The binder, a nanobody, covers a mostly helical surface of 4a-hydroxytetrahydrobiopterin dehydratase from Blepharisma stoltei, where aromatic and aliphatic side chains lie among charged ones.

Target sequence: MQINQYGLSIIKMLRKFASQVSLNQLKELKSLLPSWSVSHDSSELRKTFYFNNSQEAWDFVETVGKIAAKNQCPPAWSLSHNSVAIKFPPESKQELTNGQVWLASFMDKAGAHIKQDESMAD

Starting nanobody: QVQLVESGGGLVQAGGSLRLSCAASGRTYKVFTMGWFRQAPGKEREIVGAIDLIFDSTYYADSVRGRVTISRDYAQNTVYLQMNSLKPEDTAVYYCAASTSFLFPDELRLEEFDYWGQGTQVTVSS

The two are predicted to dock like this:
Amino acid sequence: MQINQYGLSIIKMLRKFASQVSLNQLKELKSLLPSWSVSHDSSELRKTFYFNNSQEAWDFVETVGKIAAKNQCPPAWSLSHNSVAIKFPPESKQELTNGQVWLASFMDKAGAHIKQDESMAD
Amino acid sequence: QVQLVESGGGLVQAGGSLRLSCAASGRTYKVFTMGWFRQAPGKEREIVGAIDLIFDSTYYADSVRGRVTISRDYAQNTVYLQMNSLKPEDTAVYYCAASTSFLFPDELRLEEFDYWGQGTQVTVSS
């Protein structure tokens, strides 16, 4: 039975990701996430991902959703056919967390990973 | 629908080095974690190390830490296990494994991996 190991894993991950982004990181958000729109006061991150087809968009949402749920850091997001619009934090009164910045970075790389499927043709 | 083929196994003297390769094919865009496992005669299959395909972050089991390196060739969908300072205790069948999940180090268990290669034998003679 893996309950105790799994529980410890979740608690450890929640601690790391729940903490608020430091003031130094807030000043450097655009450098850290150059493809994201950062609000003037560095309180909000936005990006829309565009995919080649709806299956890729669904694969992206599924992959990101598993991580977001596991680490309790979901974005506000909407899926329209081939695109996924993302906003952090999901609610206007919240502060950006280290988990949200991490997840934004994960999204950039996961989106690229999903779109790079040309090796399957071989 | 991901196929994994290991290669590079063989006989090597203690203190020697060996590089294993794992070529992935099929729907590799679904794979987010690759791992190396090994199974010695009479023992259970155990993790050797892993690499995530998003950040290229690596994990190594304590028994091999400092002696192995995992790397990958993104263009060829190949993951490598470089093993140095080999010991007779490293004798085992080495398996490549892939997960459709992004796994943190404390999640690197056999049941989290969806696809497996057939294994390659590594024998370290004294």

All structures and outcomes here are computed predictions, and none has been checked by experiment. Residues are numbered sequentially along each chain, not by an antibody scheme.

## Round 1: positions 29 and 32

With Tyr29→Asp and Phe32→Leu in CDR1, the nanobody is far less likely to bind, by the model, so the starting design remains the current lead. Phe32 rests against the target's Thr63, Ala110, His113 and Ile114, whereas leucine only grazes that patch. Asp29 loses a backbone hydrogen bond to target His113 and sits near target Asp59, which probably repels it.

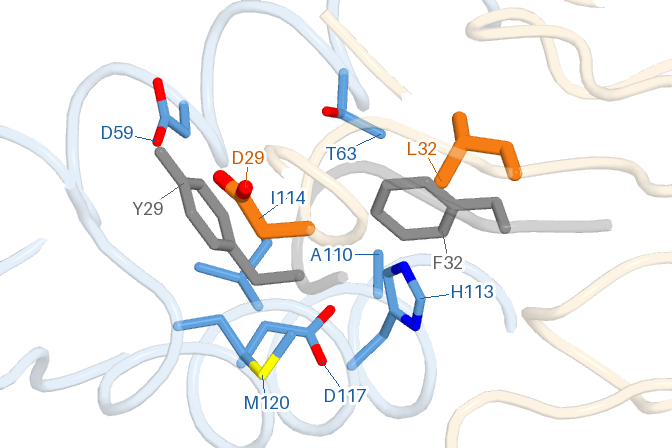
Tyr29→Asp and Phe32→Leu near target Asp59 and His113, with old side chains gray, new ones orange and target residues blue. Throughout, dashed lines are the polar contacts of just the one model drawn; some don't hold up in repeat predictions, and the text doesn't count them.

## Round 2: positions 55 and 104

Phe55→Val in CDR2 and Phe104→Ile in CDR3 lower the predicted chance of binding. Both rings lean on target Trp102, which neither smaller replacement reaches. Val55 retains only target Phe106, and Ile104 makes little contact as the binder shifts.

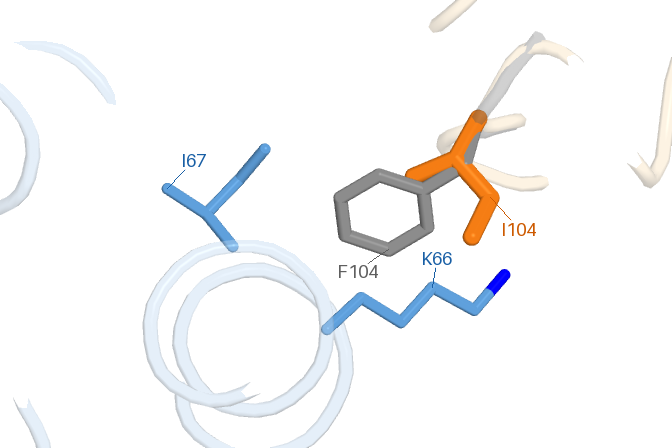
Phe104→Ile beside target Lys66 and Ile67.

## Round 3: positions 26 and 55

Gly26→Leu and Phe55→Tyr leave binding about as likely, by the model, and are not kept. Leu26 in CDR1 finds no lasting partner, while Tyr55 holds target Phe106 and Lys109. Binder Ser101 gains a hydrogen bond to target Lys66 as binder Phe102 loses one to target Lys70, so gains may offset losses.

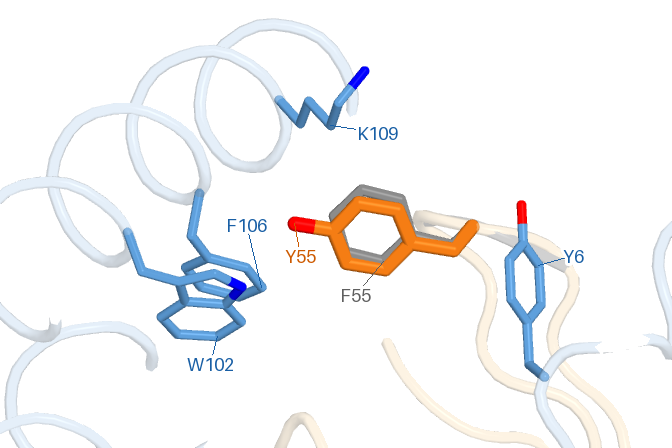
Phe55→Tyr among target Tyr6, Trp102, Phe106 and Lys109.

## Round 4: positions 28 and 32

The model finds binding much less likely after Thr28→Ser and Phe32→Glu, and cannot place the binder reliably. Thr28 only brushes target His113, so the likelier cause is putting a charge where Phe32 meets a largely nonpolar patch.

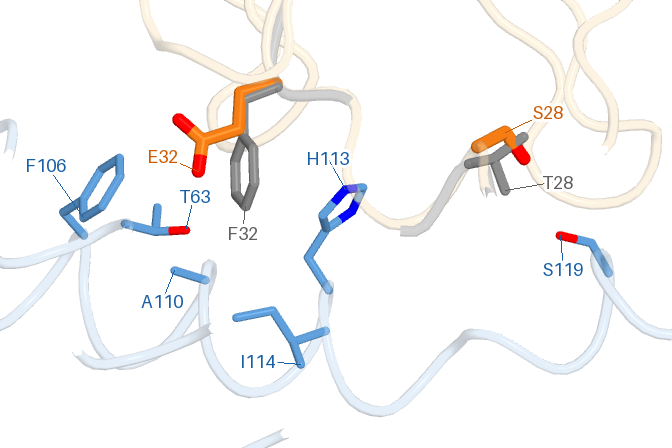
Thr28→Ser and Phe32→Glu, overlaid on the earlier pose near target Ala110, His113 and Ile114.

## Round 5: positions 53 and 104

Leu53→Tyr with Phe104→Leu makes predicted binding far less likely. In CDR2, either residue at 53 touches target His113. Leu104, however, only skims target Lys70, giving up the ring's contacts with target Met13, Asn71 and Trp102. As in round 2, an aliphatic side chain seems a poor substitute here.

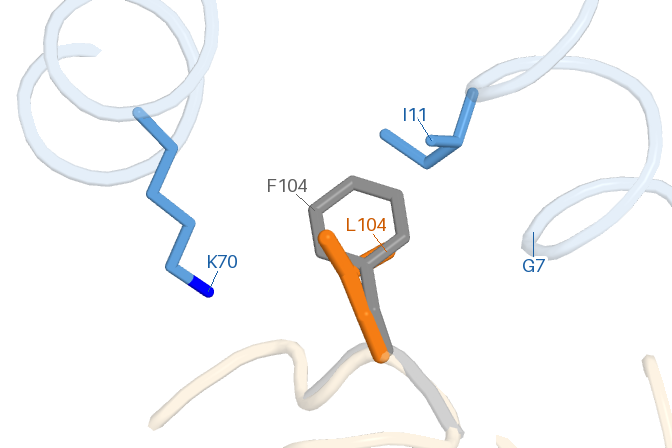
Phe104→Leu with target Gly7, Ile11 and Lys70.

## Round 6: positions 101 and 106

Ser101→Asp and Asp106→Tyr in CDR3 make the design more likely to bind, by the model, and it becomes the current lead. Asp101 turns a faint contact with target Lys66 into a salt bridge. Where Asp106 met only target Ser9, the broader tyrosine also covers Tyr6, Ile10 and Met13 on that helix. Either swap could account for the gain.

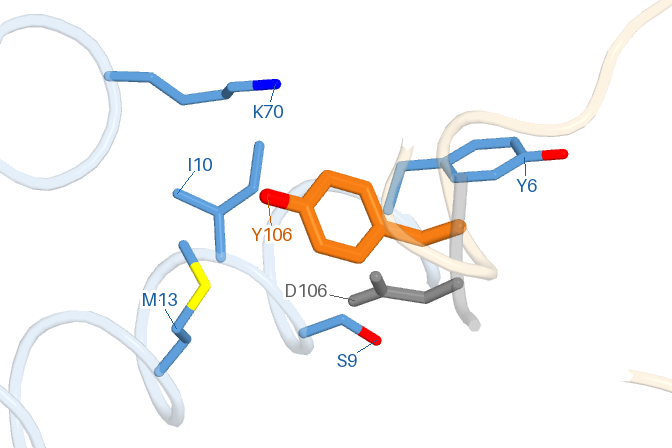
Asp106→Tyr beside target Tyr6, Ser9, Ile10 and Met13.

## Round 7: positions 29 and 107

After Tyr29→Leu and Glu107→Asp, the modelled likelihood of binding drops sharply, and no dependable pose emerges. In the current lead, Tyr29 lies against target Asp117 and Glu107 forms a salt bridge with target Lys70. Aspartate keeps the charge but may be too short for that pairing.

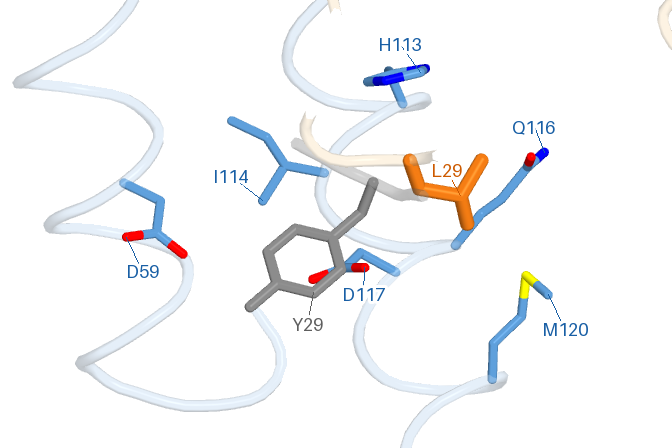
Tyr29→Leu near target His113 and Asp117.

## Round 8: positions 54 and 106

Ile54→Phe and Tyr106→Trp give a design far less likely to bind, by the model, with an uncertain placement. Ile54 fits among target Phe106, Lys109, Ala110 and His113, and binder Tyr106 lies along the target's first helix. Both swaps add bulk, perhaps more than one or both sites can take.

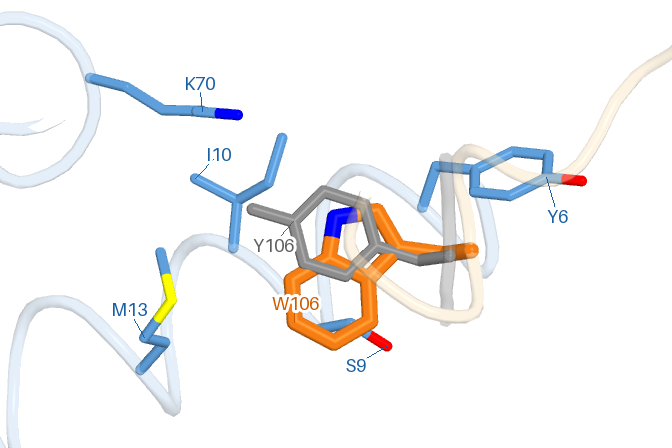
Tyr106→Trp, overlaid on the earlier pose near target Tyr6, Ile10 and Met13.

## Round 9: positions 102 and 104

Binding is predicted to be much less likely with Phe102→Arg and Phe104→His, and the binder finds no clear position. Between them, the original CDR3 rings cover target Met13, Ile67, Trp102 and Phe106. Charged or polar replacements presumably suit this greasy surface poorly.

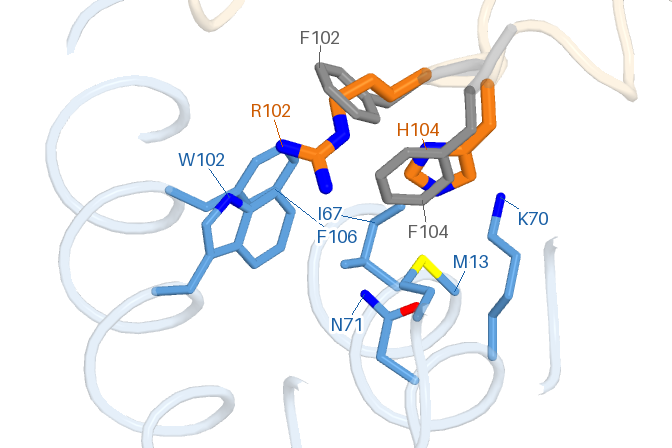
Phe102→Arg and Phe104→His, overlaid on the earlier pose by target Ile67, Trp102 and Phe106.

## Round 10: positions 29, 30, 57 and 100

Together, Tyr29→Arg, Lys30→Arg, Ser57→Val and Thr100→Leu raise the predicted chance of binding, and all four carry forward. Arg29 keeps the backbone hydrogen bond to target His113 and pairs with target Glu56. Lys30 hardly reached target Asp59, but Arg30 forms salt bridges with it and with nearby Glu62. Positions 57 and 100 have no stable target contact before or after, so matching this acidic patch is the plausible explanation, though it is not isolated.

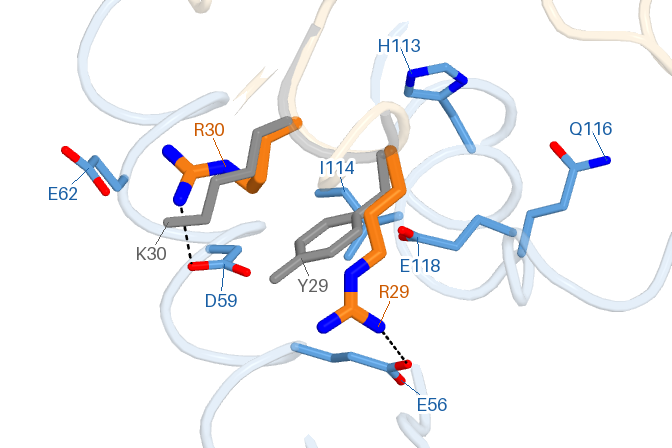
Tyr29→Arg and Lys30→Arg with target Glu56, Asp59, Glu62 and His113.

## Round 11: positions 55 and 108

Phe55→Tyr, now with Leu108→Ile, yields a design more likely to bind, by the model, which takes over as the current lead. Tyr55 keeps target Trp102, Phe106 and Lys109 and adds Ile10, while CDR3 position 108 stays off the interface. Binder Thr58 gains hydrogen bonds to target Asn4, and binder Tyr59 meets target Ile3. The same tyrosine brought no gain in round 3, so the surrounding sequence appears to matter.

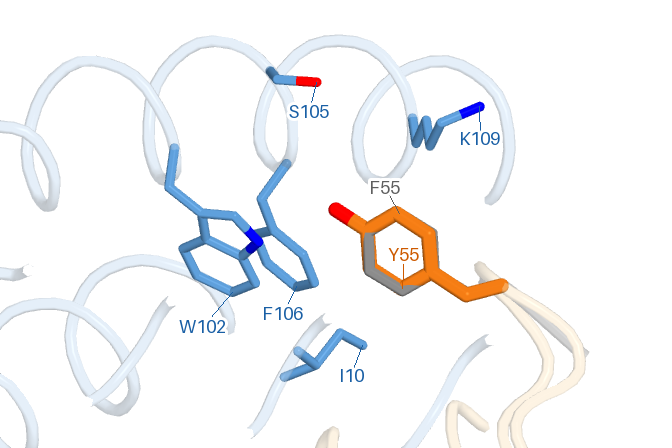
Phe55→Tyr among target Ile10, Trp102, Phe106 and Lys109.

## Round 12: positions 30, 54, 56 and 102

Arg30→Met, Ile54→Leu, Asp56→Thr and Phe102→Tyr greatly reduce the modelled chance of binding. Methionine loses the salt bridges to target Asp59 and Glu62 and a hydrogen bond to target Thr63, and Thr56 drops a backbone hydrogen bond to target Asn4. Leu54 and Tyr102 keep and even extend their packing, which points toward the lost polar contacts as the cause.

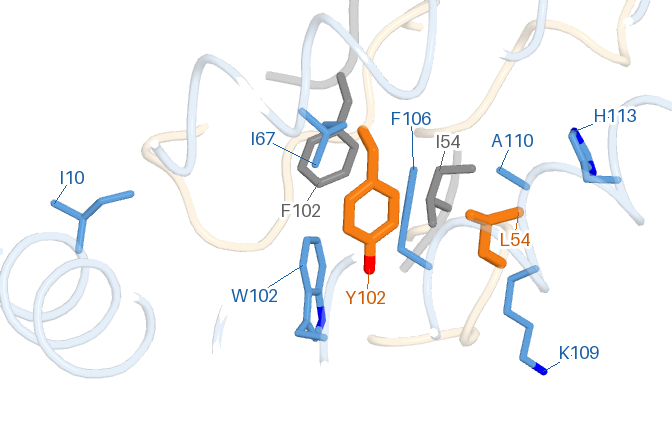
Ile54→Leu and Phe102→Tyr near target Ile67, Trp102, Phe106 and His113.

## Round 13: positions 102 and 106

With Phe102→Ala and Tyr106→Gly, the model rates binding far less likely and offers no trustworthy pose. Alanine cannot fill the ring's place against target Ile67 and Phe106. Binder Tyr106 by now only grazes target Leu14, although glycine could also loosen CDR3.

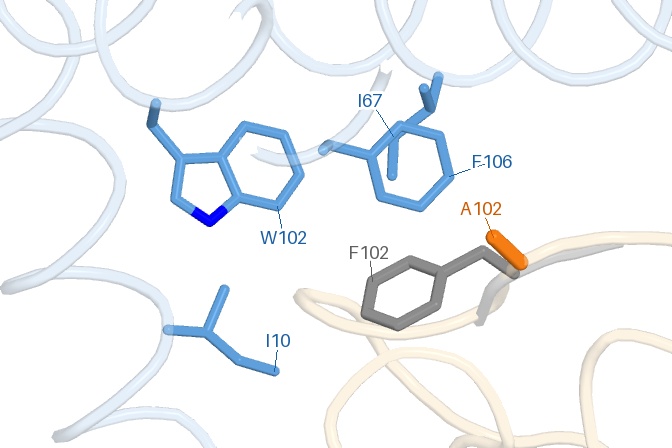
Phe102→Ala with target Ile10, Ile67, Trp102 and Phe106.

## Round 14: positions 31 and 110

Val31→Ile and Leu110→Pro make no real difference to the predicted likelihood of binding, and the current lead stands. Position 31 bonds to target His113 through its backbone, which isoleucine preserves. Position 110 in CDR3 has no persistent target contact either way.

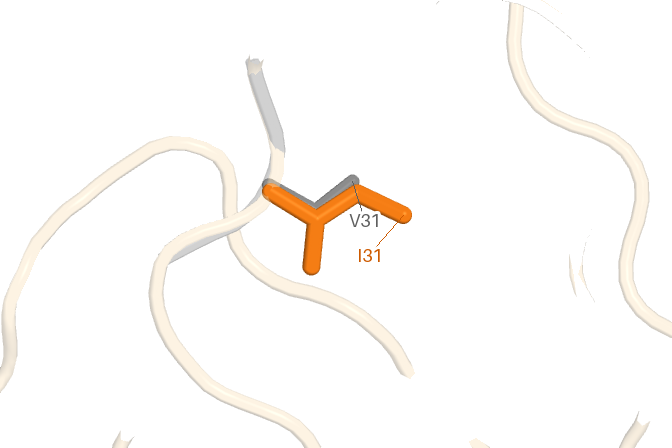
Val31→Ile, with no target residue near enough to be drawn.

## Round 15: positions 29, 30, 102 and 107

A design carrying Arg29→Gln, Arg30→His, Phe102→Thr and Glu107→Arg is much less likely to bind, by the model, and its pose is unresolved. It gives up the positive charge facing target Asp59 and Glu62 and the ring against target Ile67, and reverses the charge paired with target Lys70. Any of these could contribute.

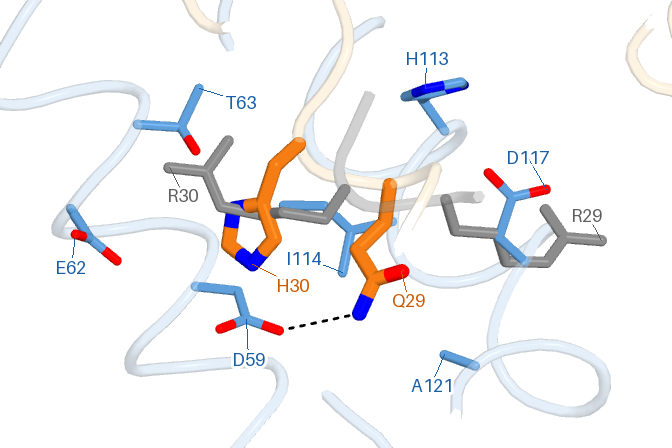
Arg29→Gln and Arg30→His near target Asp59, Glu62 and His113.

## Round 16: positions 54 and 106

Ile54→Gln and Tyr106→Leu cut the computed chance of binding steeply, leaving no convincing placement. Because binder Tyr106 makes so little contact, suspicion falls on the polar glutamine replacing isoleucine against target Phe106, Lys109 and His113.

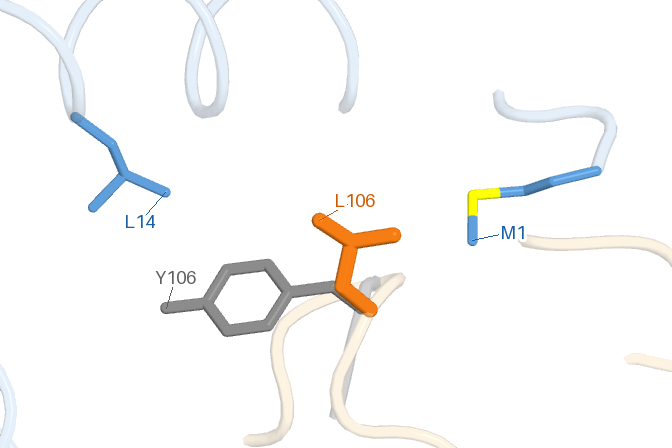
Tyr106→Leu, overlaid on the earlier pose near target Met1 and Leu14.

## Round 17: positions 32 and 54

Phe32→Val with Ile54→His is far less likely to bind, by the model, which settles on no firm pose. Both original residues touch target His113. Valine probably leaves a gap there, while histidine brings a polar ring to a site that held a hydrophobic branch.

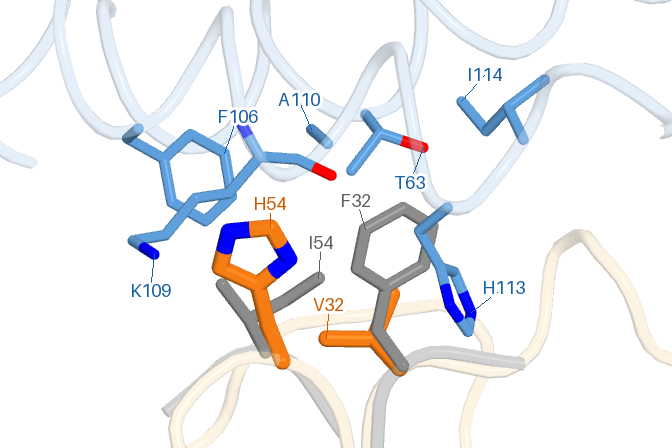
Phe32→Val and Ile54→His, overlaid on the earlier pose by target Phe106, Ala110 and His113.

## What this target wants

The best design is the one from round 11, predicted to be far more likely to bind than the start. It carries Tyr29→Arg, Lys30→Arg, Phe55→Tyr, Ser57→Val, Thr100→Leu, Ser101→Asp, Asp106→Tyr and Leu108→Ile.

Final sequence: QVQLVESGGGLVQAGGSLRLSCAASGRTRRVFTMGWFRQAPGKEREIVGAIDLIYDVTYYADSVRGRVTISRDYAQNTVYLQMNSLKPEDTAVYYCAASLDFLFPYEIRLEEFDYWGQGTQVTVSS

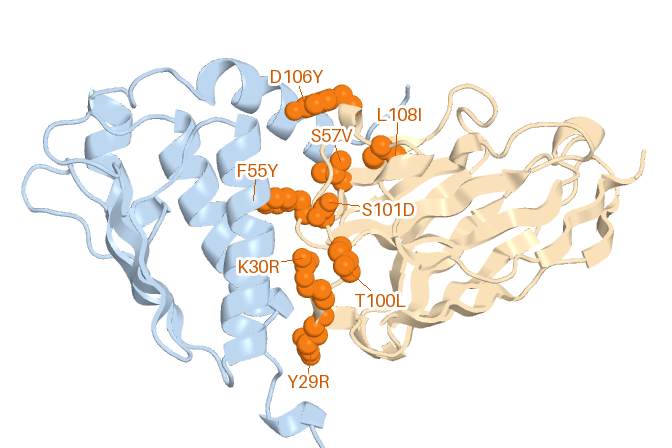
The final complex, with the target pale blue, the binder pale orange and the changed side chains as orange spheres.

The predictions favor a hydrophobic center on the binder: aromatic rings at 32, 55, 102 and 104 and an aliphatic branch at 54, covering target Ile10, Ile67, Trp102, Phe106 and His113. Around it they favor complementary charges, with CDR1 arginines, notably Arg30, facing target Asp59 and Glu62, and binder Asp101 and Glu107 facing target Lys66 and Lys70. Backbone hydrogen bonds tie binder positions 29 and 31 to target His113, and 56, 58 and 60 to the target's N-terminus.

Every round combines swaps, so the needs of single positions remain inferences. With that caution, the predictions argue against shrinking or charging the central rings, putting a polar or aromatic residue at 54, and removing or reversing the paired charges.